A minibinder against Kitasatospora aureofaciens flavin reductase

A tyrosine on a strand of flavin reductase (NADH) from Kitasatospora aureofaciens offers both its ring and its backbone to the 93-residue minibinder reviewed here. Beside it lie a loop bearing adjacent arginines and a helix with exposed alanines. All structures and changes in binding are computed, and none is measured at the bench.

Target sequence: MPPEPLSLPLDLAPGLVDGDTFLSIMGALPTGVTVVTTLGPDGEPYGLTCSAACSVSKAPPLLLVCINRDSRVLKALLERGEFAVNVLRGGGESTSARFAAPVDDRFRDVRWEPGSAGGVPVMSADVVAHAECRVAAALDAGDHTIVIGAVVAGGPRPEVPSPLMYWRRSYARWPVEEDPRTAALTLAAEG

Starting binder: MSKEKFKVDLEEIKEDLKLPYPLELSDDDIQQILDKIDEQVNKYNNGEIKEEEVKDGALEKEVELESGKKYNIIIIFDDEGNADVRVYKAYPD

Predicted complex (target, then binder):
Amino acid sequence: MPPEPLSLPLDLAPGLVDGDTFLSIMGALPTGVTVVTTLGPDGEPYGLTCSAACSVSKAPPLLLVCINRDSRVLKALLERGEFAVNVLRGGGESTSARFAAPVDDRFRDVRWEPGSAGGVPVMSADVVAHAECRVAAALDAGDHTIVIGAVVAGGPRPEVPSPLMYWRRSYARWPVEEDPRTAALTLAAEG
Amino acid sequence: MSKEKFKVDLEEIKEDLKLPYPLELSDDDIQQILDKIDEQVNKYNNGEIKEEEVKDGALEKEVELESGKKYNIIIIFDDEGNADVRVYKAYPD
Repeated sequence: MPPEPLSLPLDLAPGLVDGDTFLSIMGALPTGVTVVTTLGPDGEPYGLTCSAACSVSKAPPLLLVCINRDSRVLKALLERGEFAVNVLRGGGESTSARFAAPVDDRFRDVRWEPGSAGGVPVMSADVVAHAECRVAAALDAGDHTIVIGAVVAGGPRPEVPSPLMYWRRSYARWPVEEDPRTAALTLAAEG
Repeated sequence: MSKEKFKVDLEEIKEDLKLPYPLELSDDDIQQILDKIDEQVNKYNNGEIKEEEVKDGALEKEVELESGKKYNIIIIFDDEGNADVRVYKAYPD
């Protein structure tokens, strides 16, 4: 039986900022980009783009993801009790948009394989790393659910050069060292 | 039969695009990108975009600016009636 989310007893006191102010604050925080994946009851793949993921603990190995309470992916994830976090690479911008769009079949033309621990979808392309998780706890917090996952498998992808970054409607790739040929030309011009 | 028209906040996008990073756009570059976004959202709202171009709820376009710089625009037509826009540099292969 999947764990039932706990609920925070939230009372929205008059001292809280409004939603626009809150979004302005959070918009100033650059993030990586992940796709959280799981399986539905008929073995169908589910997934959504998520920028609200972070490390919780090293020992034991825990992470969290925050997912909108109305998400069908959240419902599938909690019923399954298992999910994966797929950390996107630079060049994964279209993948990020696909899993953020409100469509029925986000996995059309998406390459994935069953995860080694529980068979949840692990994306084959556009990732720098993935984590396969079992749900350890869930907490309803306002309009999102915080899901804590115990990491049971995964790792970095060799030969993937840089992660995808997101900030204020812009994607960027982690800065790449200057091309040695360009750097030589720059030094010659200065000299 | 008529569908709700999608809204895009061009002023908010303009303010984000004025940030010096990561896109490094001039004011003129910004206006060209905004014009392209507005054009595409209007075409979408008027039924002028083929359904195959908006697979999975998103429209992706490359824009070559008059400066010669190239950017990619992704427009996500969400389930709240908004055109959510994302922009990034076009990277060579």

The tyrosine is target Y171. On the binder's third strand, V87 forms backbone hydrogen bonds with it and with target R169, while R86 and Y88 lie against it. Binder helix 1 meets target W167, R168 and R169, and I74 and I76 of binder strand 2 cover target A97. Each design is made from, and compared with, the best so far, called the parent.

1. Q40D+Y91K+D93E is predicted to be neutral, so the parent stays. Binder positions 40, in helix 2, and 93, at the tail, have no stable target contact before or after. Nearby, K91 gives up the tyrosine's contact with target R173, but binder P92 takes it over, which may compensate.

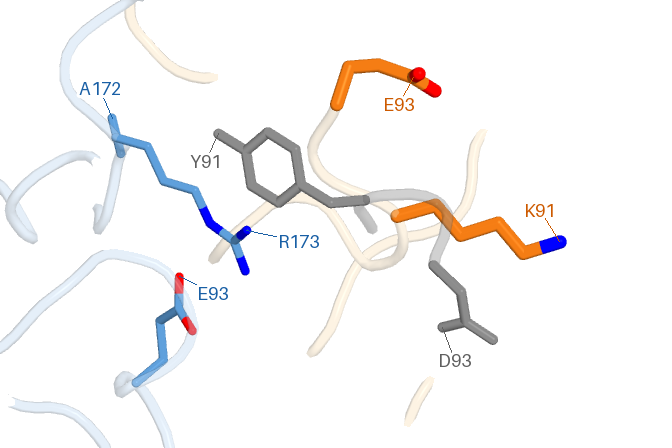
Y91K+D93E near target E93, A172 and R173, with old side chains gray, new ones orange and target residues blue. The close-ups each come from a single predicted structure, whose polar contacts are dashed; the text goes by what most predictions agree on, which may be fewer bonds.

2. A90L leaves predicted binding about the same and is not kept. Neither alanine nor the larger leucine engages the target from this binder loop, so the added hydrophobic surface apparently finds nothing to cover.

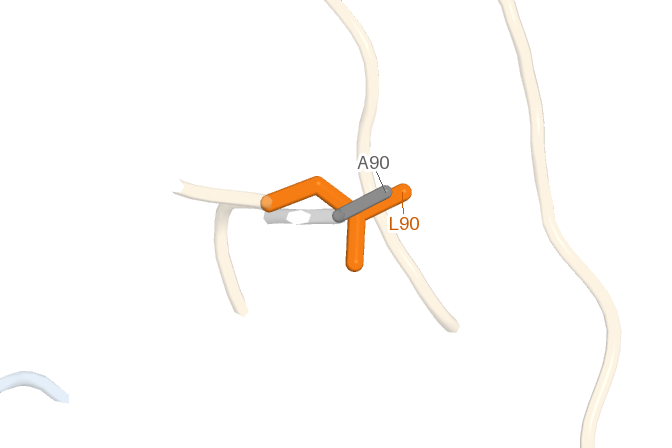
A90L, with no target residue near enough to draw.

3. With D56I, the model sees no real change, and the parent stands. This binder loop residue trades a salt bridge to target R98 for packing against R98, V103 and R108. Nonpolar contact plausibly makes up for the lost charge pair. Binder R86 also loses its hydrogen bond to target Y171, without evident cost.

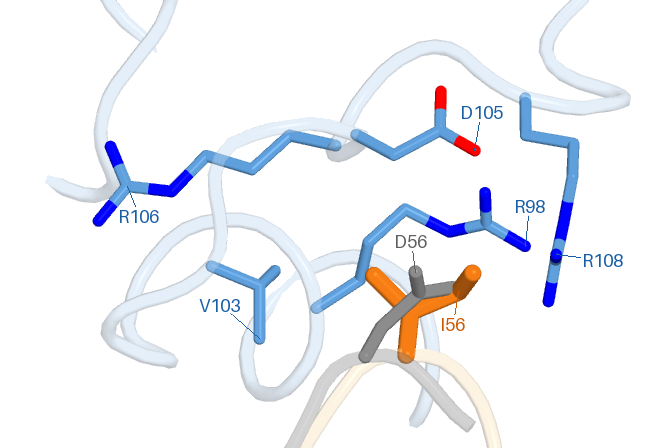
D56I among target R98, V103, D105, R106 and R108.

4. Y21F+A58E+R86P is a large predicted loss and is discarded. The model cannot place this binder reliably, so there are no new contacts to read. In the parent, Y21 of helix 1 only grazes target W167, loop residue A58 has no lasting contact, and R86 rests against target Y166 and Y171. Proline removes that long side chain and suits strands poorly, making it the likeliest cause, although this design does not isolate it.

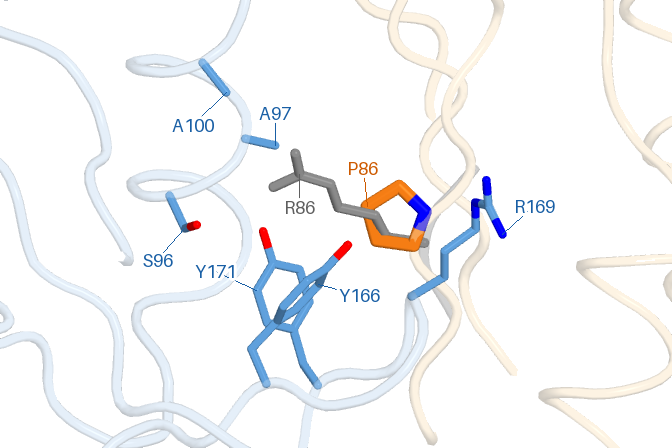
R86P with target Y166, R169, Y171 and the helix around A97.

5. K7E+Y91K+D93E is predicted to bind slightly worse and is dropped. Binder loop positions 7 and 93 stay out of the interface. K91 now puts a positive charge near target R173, where tyrosine supplies packing. Repulsion may contribute, but design 1 carries the same lysine without a penalty, so the cause is uncertain.

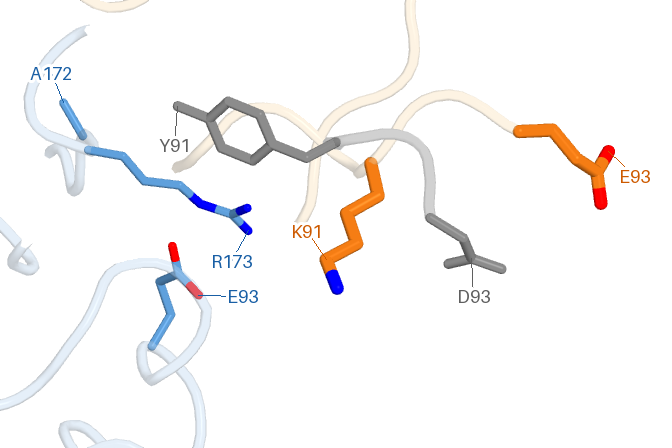
Y91K+D93E beside target E93, A172 and R173.

6. E12N is about as likely to bind as the parent, by the model, and is not adopted. In binder helix 1, a hydrogen bond to target R169 replaces the glutamate's salt bridge and packing. A neutral polar group may suffice because binder D16 also pairs with that arginine.

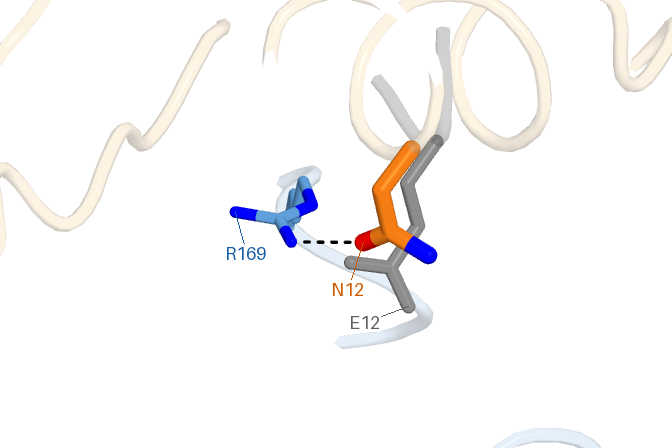
E12N next to target R169.

7. L19I+P20A+Y91K is predicted to bind far better and becomes the parent. In binder helix 1, I19 keeps the leucine's contacts with target W167 and R168, while A20 brushes these and S170, where proline has no stable contact. Binder Y21 settles against target S170 as binder P22 and L23 leave it. Removing a helical proline may let this segment fit the target better, though the effects at 19 and 20 cannot be separated. K91 again sits by the like charge of target R173 and seems an unlikely source of the gain.

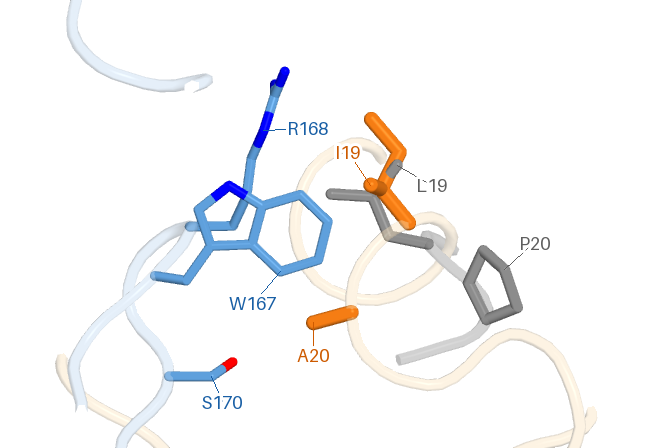
L19I+P20A with target W167, R168 and S170.

8. I74K makes the design far less likely to bind, by the model, and is rejected. The parent's isoleucine, on strand 2, lies against E93 and A97 of the target helix. With lysine, no dependable binding arrangement emerges. Although target E93 offers an opposite charge, the surface at A97 probably needs a nonpolar partner.

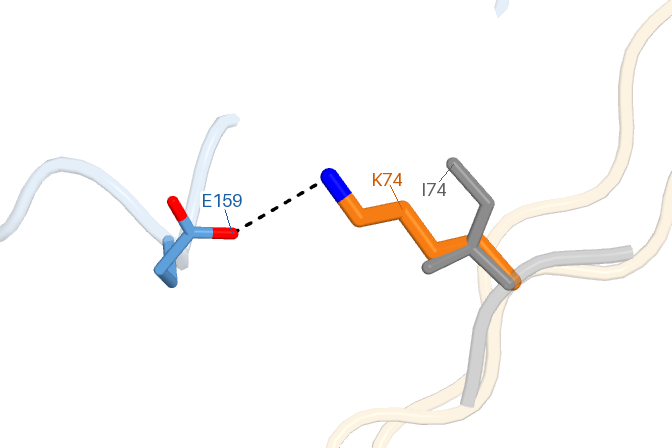
I74K, with the parent superimposed on the new model and target E159 drawn.

9. A slight predicted gain follows from K91Y, which is carried forward. Restoring tyrosine in the binder's tail replaces a like-charge approach to target R173 with packing. Aromatic rings sit well against arginine, and this single mutation suggests that design 7 gains despite its lysine.

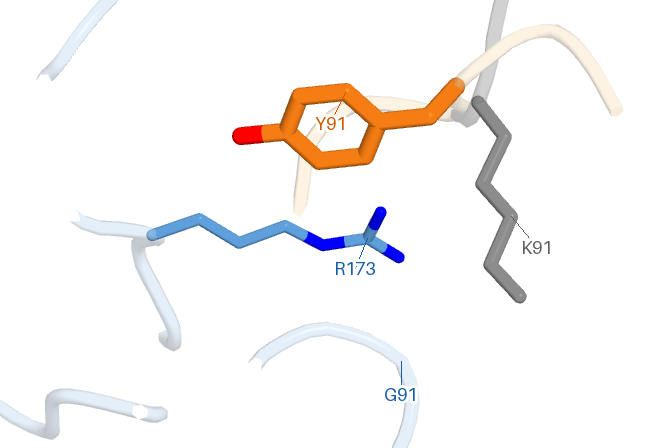
K91Y near target G91 and R173.

10. K89N is predicted to be neutral, and the parent is retained. The lysine on binder strand 3 forms a salt bridge with target E177, whereas asparagine finds no partner. Binder D56 also loses a bridge to target R108, so neither pair appears essential.

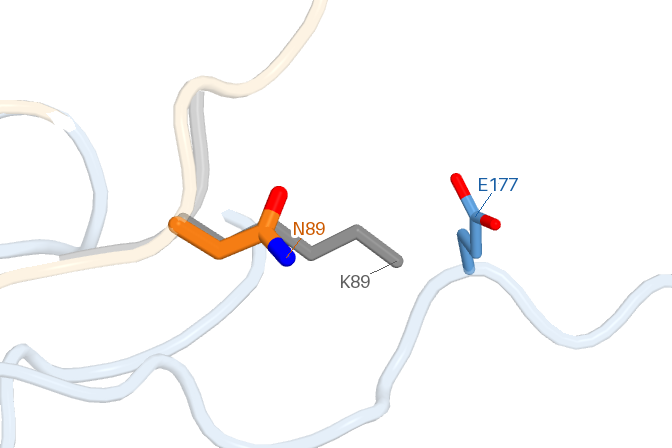
K89N with target E177.

11. Predicted binding is essentially unchanged by K43L, which is left behind. This position in binder helix 2 stays off the target with either side chain. Charge contacts rearrange around binder K55 and D56, and binder I74 loses touch with target E93, to no clear net effect.

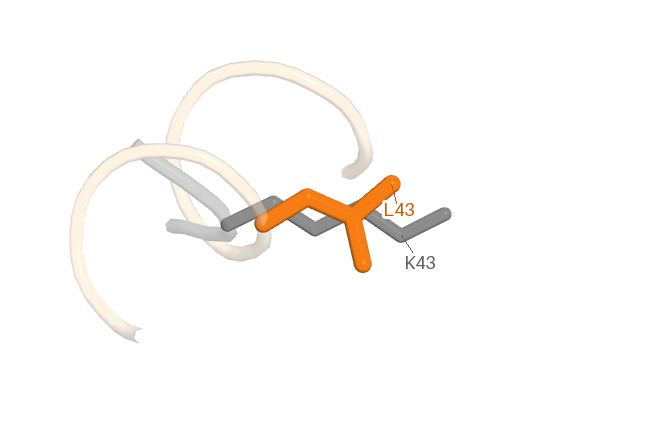
K43L, with no target residue in drawing range.

12. R86F is predicted to be strongly deleterious, so arginine stays. In the parent it reaches from strand 3 across target Y166 and Y171, while the phenylalanine design cannot be positioned with confidence. Phenylalanine suits strands, so backbone disruption alone would not explain both this result and design 4. The tyrosines more likely favor a long, flexible, positively charged partner.

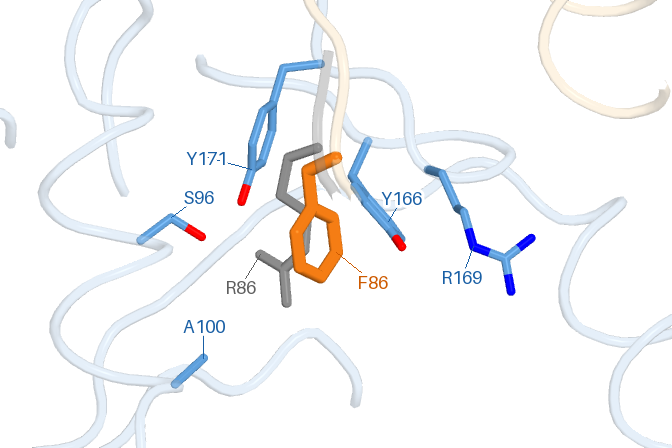
R86F among target S96, A100, Y166, R169 and Y171.

13. L17S brings a large predicted loss and is not kept. The leucine in binder helix 1 only skims target S170, and serine makes no stable contact, yet the binder shifts. Its residues 19 to 21 gain contacts, but E12 loses its salt bridge to target R169, I13 leaves that arginine, and D16 no longer lies against target R168. The leucine may hold the helix in place through packing within the binder.

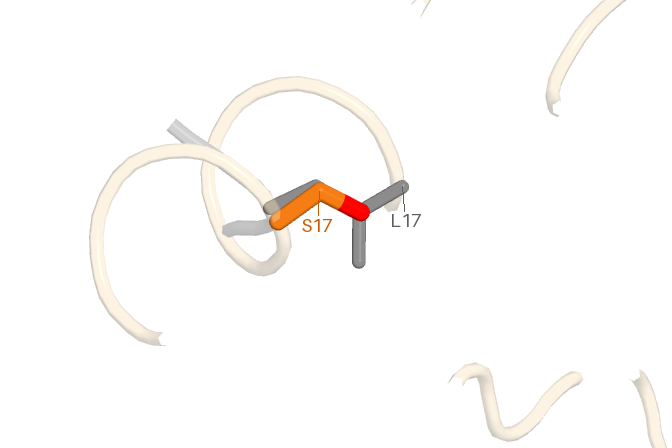
L17S, with the parent superimposed on the new model and no target residue near enough to draw.

14. P22A is predicted to bind slightly better and is adopted. In this binder loop, neither the parent's proline nor the alanine holds a target contact, so the contacts do not explain the gain.

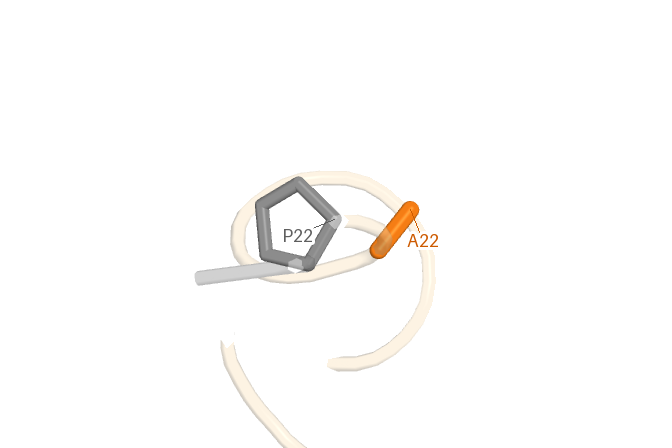
P22A, with no target residue close enough to show.

Design 14 is the best overall, carrying L19I+P20A+P22A relative to the start. It is predicted to bind far better than the starting binder, and its interface is modelled with moderate confidence.

Final binder: MSKEKFKVDLEEIKEDLKIAYALELSDDDIQQILDKIDEQVNKYNNGEIKEEEVKDGALEKEVELESGKKYNIIIIFDDEGNADVRVYKAYPD

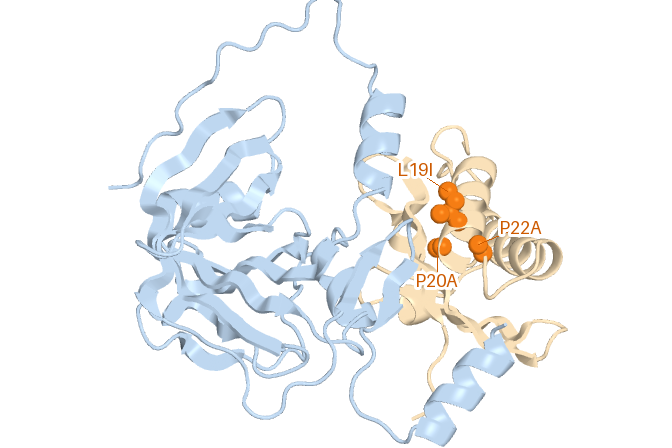
The final complex, with the target pale blue, the binder pale orange and the side chains of L19I+P20A+P22A as orange spheres.

The predictions favor a binder strand that pairs with the target backbone through V87 and presents arginine at 86 to target Y166 and Y171. They favor a hydrophobic residue at binder 74 over target A97 and, more mildly, tyrosine at 91 against target R173. Binder I76 and Y88 add packing and D16 pairs with target R168 and R169, though none of these is varied.

In and just after binder helix 1, the preferred combination is leucine at 17, isoleucine at 19 and alanine in place of proline at 20 and 22. The salt bridges from binder positions 12, 56 and 89 each appear dispensable. The changes to avoid, by the model, are lysine at 74, serine at 17, and phenylalanine or probably proline at 86.